Target, a class I SAM-dependent methyltransferase from Campylobacter concisus, or possibly one domain of it: MAVFESYYNDFYKELSKIDMQNNSFSKIEDMLPKLYGNEEFLDIGCGYGSVSYELIKKGFSVSGVEINNEALKVLLDRGFKIYKKDISESLNINERFNIVLLLDVLEHVFDPMRLLEESVKLINRDNNDINAGGGVYHN

Starting nanobody, numbered sequentially rather than by an antibody scheme: EVQLVESGGGLVQAGESLRLSCAASGSISSFFQIGWYRQPPGKQREGVAAIFSNGDTYYAESVKGRFAISKANAKNTVYLQMNSLRPEDTAVYYCKVFLRLSSYWGQGTQVTVSS

Predicted structure:
């Protein structure tokens, strides 16, 4: 376990460098609805958060779901509210969000339909302009 | 709105312990995420420890096994117990909390560890 854990941690350190260098919010900007400036986002399986960190820099509230400790270090430094959870299991999140993001995660989970169904339940459905464009957005 | 006040910093020798306190103006049972950060001289602020909404904790590798984060809801106070202090732990320490989706920072308390 110690040798495997060290190898695993080194792998994530290299991914962090690549992720930070290849960050492209523009890749998802066209899929998003009209934003009003105070939307609350959830990024499920956010990794190091490089895409949705652009939303934090623009002043949006962004929460992330992640379990990997190397990612948690970066997410904490980037100002994320973090749900430390394995996305292959039930999320049990008691909050609602305007926009839920599933970016490059559905192909990596055993039961993507369950994750999609859980994500839909996390959408804030209050009748207002912000939630008119709310929903689950995935690639 | 939440106000946070850190205390318990000071000058200590390497190997000694300090306990930082962060007194909150609101009920800390309502906080979703509680964290301690530090800013060493001339460096960027970095996360040290956190309690997440599910009760799990995070510790930076440099402090794991030496530092312990905790909270006392009845006292509206968050703690950082810092044992076996080293000169590289010298920093201004800040508490940060999330109330639902908004975050709040304290003003910081100086910790100086001499060799």
């Amino acid at each position: 376990m110690a040798v495997f854990e060290s190898y695993y941690n080194d792998f994530y350190k290299e991914l962090s460098k690549i992720d930070m260098q290849n960050n492209s919010f523009s890749k998802i900007e066209d899929m998003l609805p009209k934003l009003y400036g105070n939307e609350e986002f959830l990024d499920i399986g956010c990794g190091y958060g490089s895409v949705s960190y652009e939303l934090i820099k623009k002043g949006f509230s962004v929460s992330g779901v992640e379990i990997n400790n190397e990612a948690l270090k970066v997410l904490l430094d980037r100002g994320f509210k973090i749900y430390k959870k394995d996305i292959s299991e039930s999320l049990n999140i008691n909050e609602r969000f305007n926009i839920v993001l599933l970016l490059d995660v559905l192909e990596h989970v055993f039961d993507p339909m369950r994750l999609l169904e859980e994500s839909v339940k996390l959408i804030n459905r209050d009748n207002n302009d912000i939630n008119a464009g709310g929903g689950v957005y995935h690639n | 709105e939440v106000q946070l006040v850190e205390s318990g910093g000071g000058l200590v020798q390497a190997g000694e312990s300090l306990r930082l306190s962060c007194a909150a103006s609101g009920s800390i049972s309502s906080f979703f995420q509680i964290g301690w950060y530090r800013q060493p001289p001339g460096k960027q602020r970095e996360g040290v420890a956190a309690i997440f909404s599910n009760g799990d904790t995070y510790y930076a590798e440099s402090v794991k096994g030496r530092f312990a984060i905790s909270k006392a809801n009845a006292k509206n106070t968050v703690y950082l117990q810092m044992n076996s202090l080293r000169p590289e732990d010298t920093a201004v320490y800040y508490c940060k909390v999330f109330l639902r989706l908004s975050s709040y920072w304290g003003q910081g308390t100086q910790v100086t560890v001499s060799s």

The site spans the target's helical Lys73, Leu76 and Asp77, the loop and strand from Gly79 to Lys84, and nearby Glu40. The binder meets it with all three CDRs and framework residues Tyr37 and Gly47. Every structure and outcome here is a model's prediction, with nothing measured by experiment.

Round 1. With F32Y+N54W+D56E+Y58Q, the predicted association deteriorates sharply. In the starting binder, Phe32 rests on target Lys81, Asn54 hydrogen-bonds to the backbone of target Lys84, and Tyr58 covers the target's Leu72, Lys73 and Leu76. The variant cannot be placed reliably, so the cause is unclear.

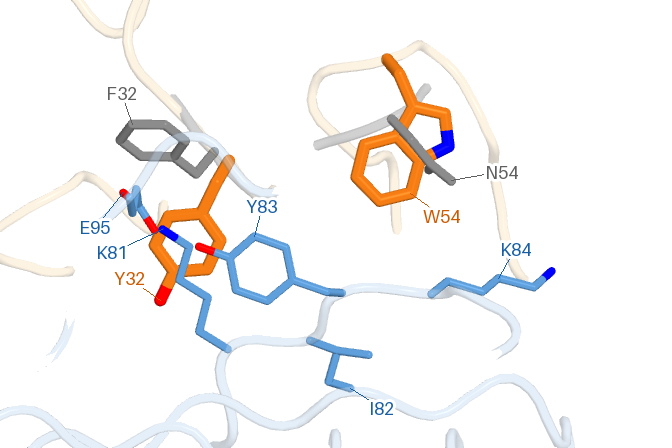
F32Y and N54W overlaid on the earlier pose near target Lys81 and Lys84, with old side chains gray, new ones orange and target residues blue. Only one of the repeated predictions is pictured each time, with dashes for its possible hydrogen bonds; the text goes by what most predictions agree on, which may be fewer bonds.

Round 2. As a result of F98W+R100K, much predicted affinity is lost. The pose shifts: in CDR3, Trp98 reaches target Gly79 but leaves Phe80, and Lys100 lacks the arginine's salt bridge to target Glu40. The larger ring may not fit where phenylalanine does.

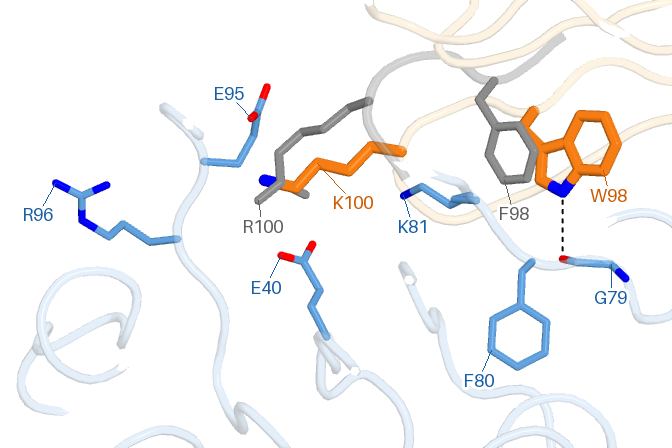
F98W and R100K with target Glu40, Phe80 and Lys81.

Round 3. With F98Y+L101V, the binder is expected to hold the target far less firmly. Its Phe98, against target Phe80 and Lys81, acquires a hydroxyl, while its Leu101, against target Glu40, is shortened. No dependable pose emerges to separate the effects.

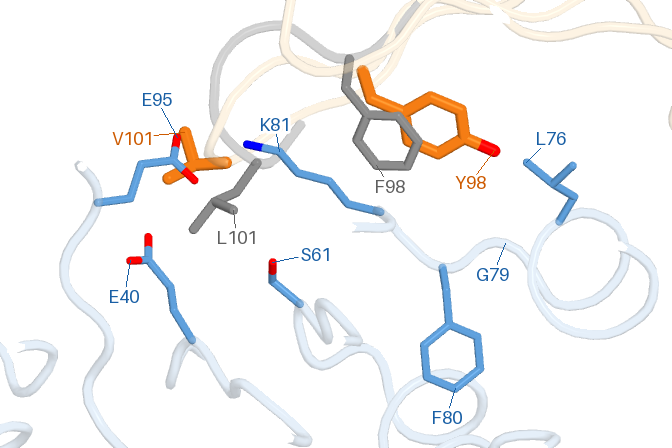
F98Y and L101V overlaid on the earlier pose near target Glu40 and Phe80.

Round 4. With F32W+A50S+F52I+L101F, the modelled association worsens greatly. The binder's Trp32 adds contacts with target Ile82 and Tyr83, Ile52 trades target Ile82 and Lys84 for Leu76, and Phe101 moves from target Glu40 to Glu95. CDR3 also loses its Phe80 packing and Glu40 salt bridge, which may outweigh the additions.

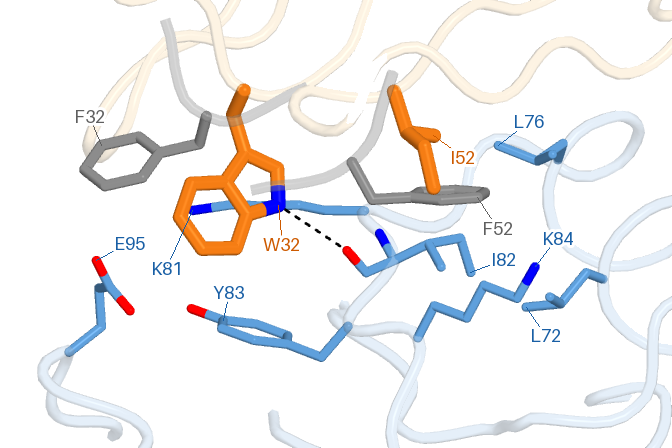
F32W and F52I with target Leu76, Lys81 and Ile82.

Round 5. As a result of F52E+N54Y+R100K+L101Y, computed affinity falls steeply. The binder's Phe52, which lies on target Ile82 and Lys84, becomes a carboxylate, plausibly a poor partner for isoleucine. Without a credible pose, that remains a guess.

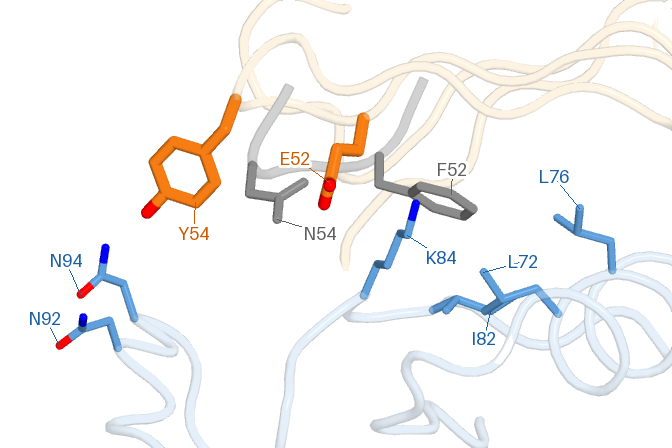
N54Y and F52E overlaid on the earlier pose near target Ile82 and Lys84.

Round 6. With N54D, the binder is predicted to hold the target about as firmly. The asparagine's hydrogen bond to the target Lys84 backbone disappears, and the aspartate only grazes Lys84 and Lys85. That bond seems dispensable, and the starting design stays in place.

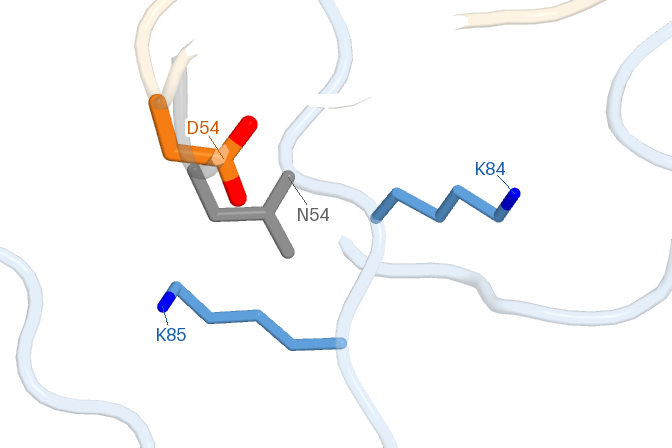
N54D with target Lys84 and Lys85.

Round 7. With F32D+S53G+N54D+L101T, the predicted association improves. In CDR1, Asp32 replaces ring packing on target Lys81 with a salt bridge. In CDR2, Gly53 makes no lasting contact, while Asp54 and the unchanged Asp56 pair with target Lys84. Binder Thr101 hydrogen-bonds to target Glu40 and Ser61 and packs against Glu95 and Phe97, although binder Arg100 loses its Glu40 bridge.

Matching acids to the target's lysines may help, but no single replacement can take the credit. All four are carried forward as the best design so far.

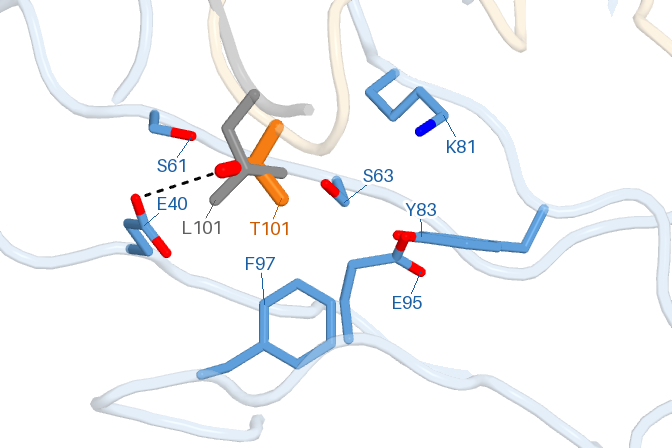
L101T with target Glu40, Ser61, Glu95 and Phe97.

Round 8. As a result of Y58T+F98I, predicted affinity drops heavily. The binder adopts another pose, with Thr58 on only target Lys73 and Leu76, and Ile98 on target Tyr83 instead of Phe80 and Lys81. Small branched side chains may not replace the broad faces of the two rings.

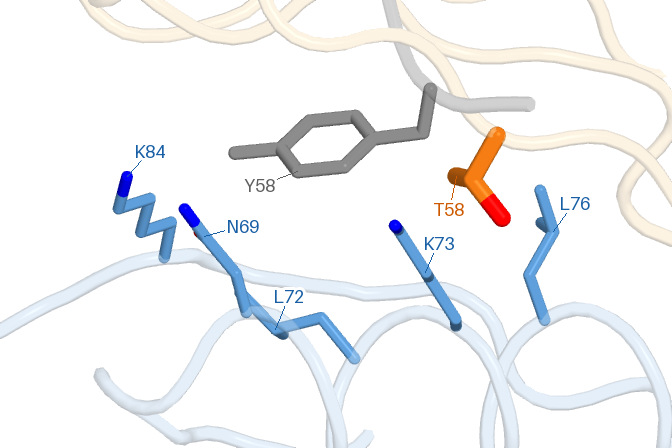
Y58T with target Leu72, Lys73 and Leu76.

Round 9. With T101I, the binder is expected to hold the target more firmly. The threonine's hydrogen bonds to target Glu40 and Ser61 go, and the isoleucine packs against Glu40, Glu95 and Phe97. This lone replacement suggests that covering the ring and the glutamates' carbon stems is worth more than those bonds. It joins the best design so far.

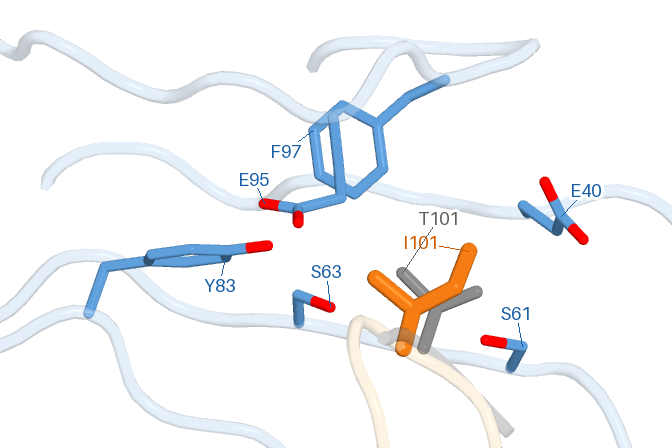
T101I with target Glu40, Glu95 and Phe97.

Round 10. With F52V+R100P, the computed association deteriorates badly. Binder Val52 keeps target Leu76 and Ile82 but no longer reaches Lys84, and Pro100 retains the arginine's contacts with target Lys81 and Glu95. Elsewhere, binder Asp32 comes close to the like-charged target Glu95, and binder Lys96 loses its bond to target Gly79. These indirect changes may account for the decline.

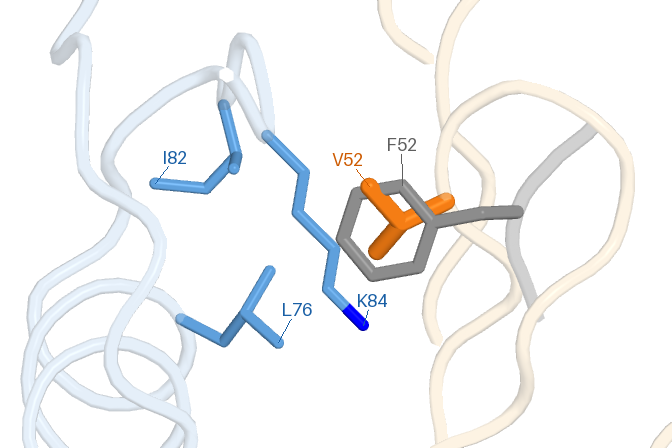
F52V with target Leu76, Ile82 and Lys84.

Round 11. As a result of D32H+F52Y, a great deal of modelled affinity is lost. Histidine removes the acid that pairs with target Lys81, and tyrosine adds a hydroxyl to the ring lying on target Leu76 and Ile82. Either could matter, but the pose is too uncertain to tell.

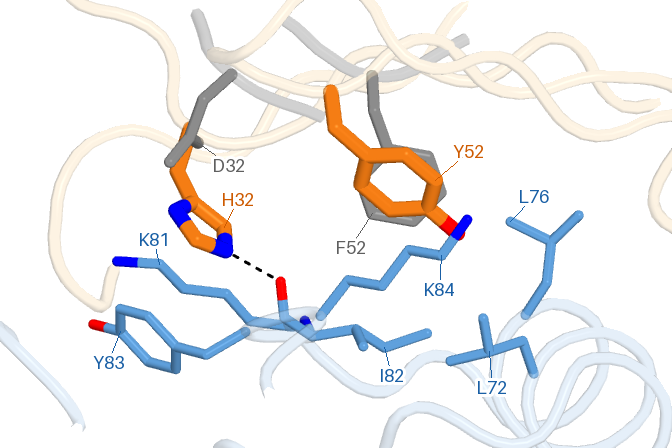
F52Y and D32H with target Leu76, Lys81 and Ile82.

Round 12. With A50K+F98L, the binder is predicted to grip far more weakly. It moves to another surface, with Lys50 at target Ala132 and Gly134, and Leu98 at target Leu116 and Val136. A long, charged side chain probably fits poorly where alanine meets target Leu76, though the loss of the Phe98 ring could also be responsible.

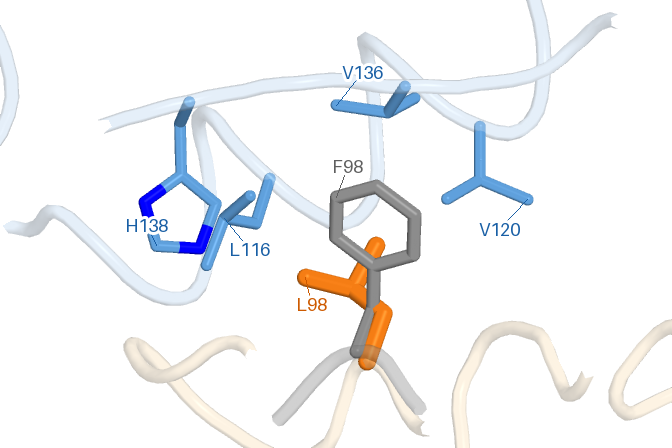
F98L near target Leu116 and Val136, with the old binder overlaid on the new pose.

Round 13. With D32L+Y59R, the predicted association suffers severely. Leucine cannot form the aspartate's salt bridge to target Lys81, and arginine adds positive charge where the tyrosine brushes target Lys73. Both seem ill suited to lysine neighbours, but no trustworthy pose confirms it.

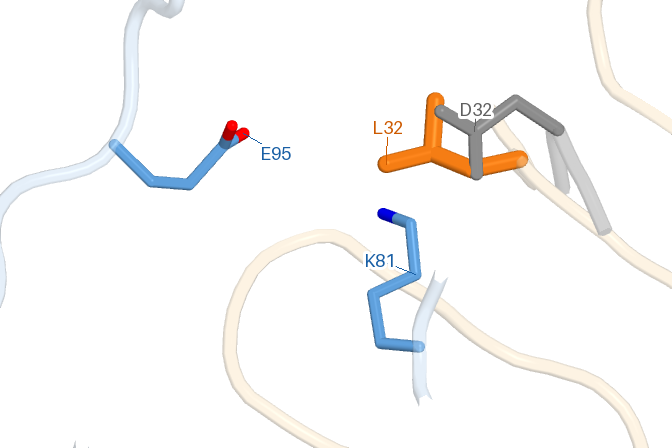
D32L overlaid on the earlier pose near target Lys81 and Glu95.

Round 14. As a result of F52I+D56L+K96D+F98A, expected affinity falls a long way. The binder gives up two rings, the Asp56 bridge to target Lys84, and the Lys96 side chain that bonds to the target Gly79 backbone. The variant finds no convincing placement, and the loss cannot be assigned to one replacement.

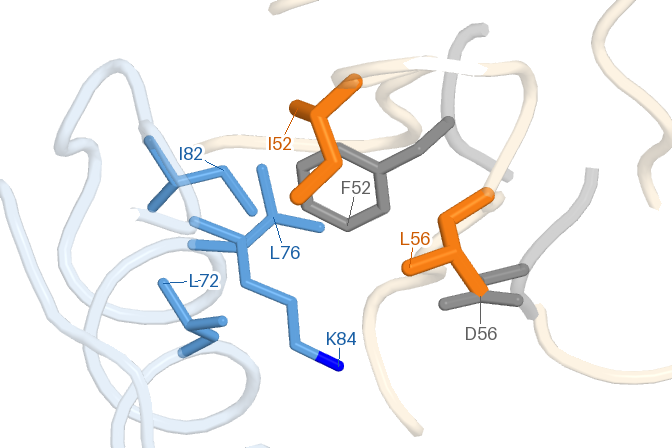
F52I and D56L with target Leu76, Ile82 and Lys84.

Round 15. With Q33R+Y58N+F98S+I101W, the modelled hold is far weaker. The replacements remove the binder's Gln33, which hydrogen-bonds to the backbone of target Phe80 and Ile82, and alter three packing residues. The pose is unresolved, perhaps because so many contact points change together.

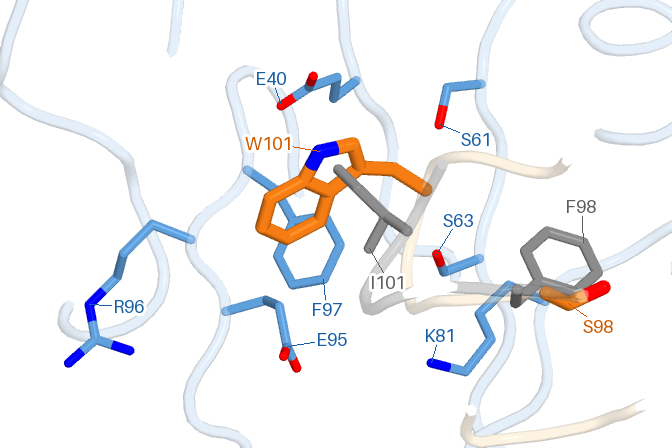
I101W and F98S overlaid on the earlier pose near target Glu40, Lys81 and Phe97.

Round 16. With Y59E+K96T, the computed association declines steeply, and no reliable pose remains. Binder Tyr59 hardly meets the target, while threonine is probably too short to keep the Lys96 bond to target Gly79. Lys96 is therefore the likelier cause, though an effect on the nanobody's own fold is possible.

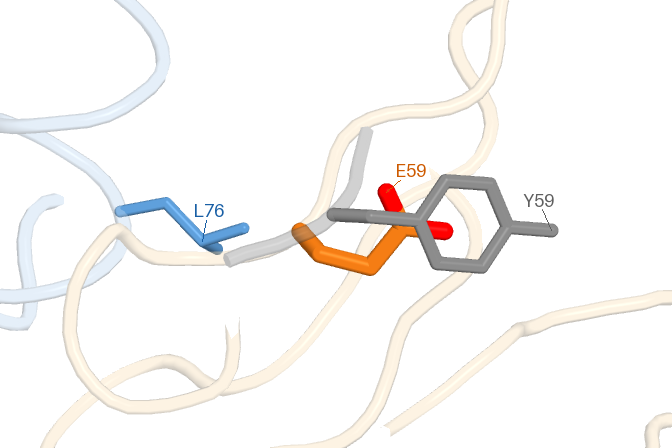
Y59E with target Leu76.

Round 17. As a result of A50V+F52I, predicted affinity is gained. Binder Val50 only skims target Leu76, where alanine packs, and Ile52 keeps target Leu76 and Ile82 while releasing Lys84. Both CDR2 salt bridges to Lys84 vanish. Meanwhile, binder Tyr37 settles on target Gly79, Gly47 bonds backbone to backbone with target Asp77, and Ser102 bonds to target Glu40.

The framework may now sit more snugly. F52I also appears in two unsuccessful variants, so any benefit seems to depend on its partners. Both replacements are kept.

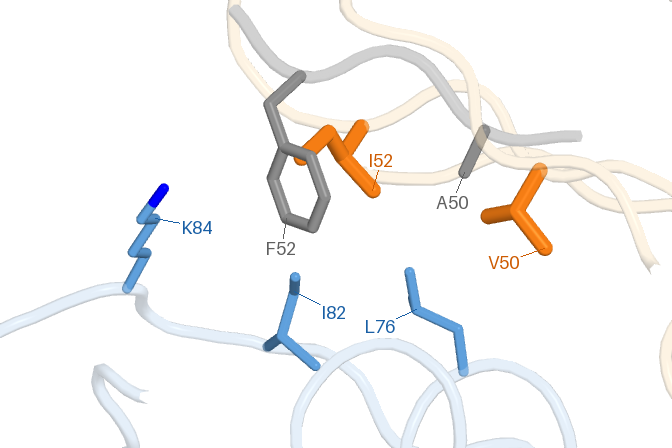
F52I and A50V with target Leu76, Ile82 and Lys84.

The best design overall carries F32D+A50V+F52I+S53G+N54D+L101I and is predicted to bind far better than the start, with a confidently modelled interface: EVQLVESGGGLVQAGESLRLSCAASGSISSFDQIGWYRQPPGKQREGVAVIIGDGDTYYAESVKGRFAISKANAKNTVYLQMNSLRPEDTAVYYCKVFLRISSYWGQGTQVTVSS

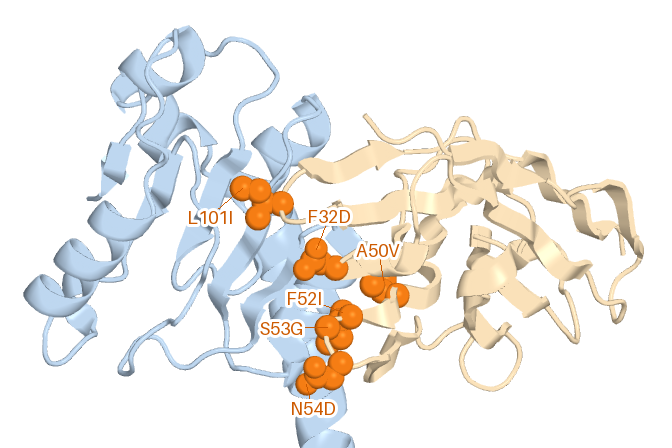
The final complex, with the target pale blue, the binder pale orange and side chains that differ from the start as orange spheres.

The predictions favor a binder that grips the target's stretch from Leu76 to Ile82. Binder Gln33, Tyr37 and Lys96 hydrogen-bond to its backbone, Gly47 meets target Asp77, and an acid at binder position 32 pairs with target Lys81. Around target Leu76, they favor hydrophobic cover from Ile52, combined with Val50, and from the Tyr58 ring.

In CDR3, they favor Phe98 against target Phe80 and Lys81, and Arg100 bonding to Lys81 through its backbone and pairing with target Glu95. Ser102 and Ser103 supply hydrogen bonds to target Glu40 and Ser61. The clearest single preference is isoleucine over threonine at binder position 101, against target Glu40, Glu95 and Phe97. Salt bridges to target Lys84 appear optional.

The predictions argue against replacing the binder's Phe98, Tyr58, Lys96 or Arg100, removing the Asp32 charge, or putting charged residues at positions 50 and 52. Each of these changes comes only in combination with others, so the cautions are provisional.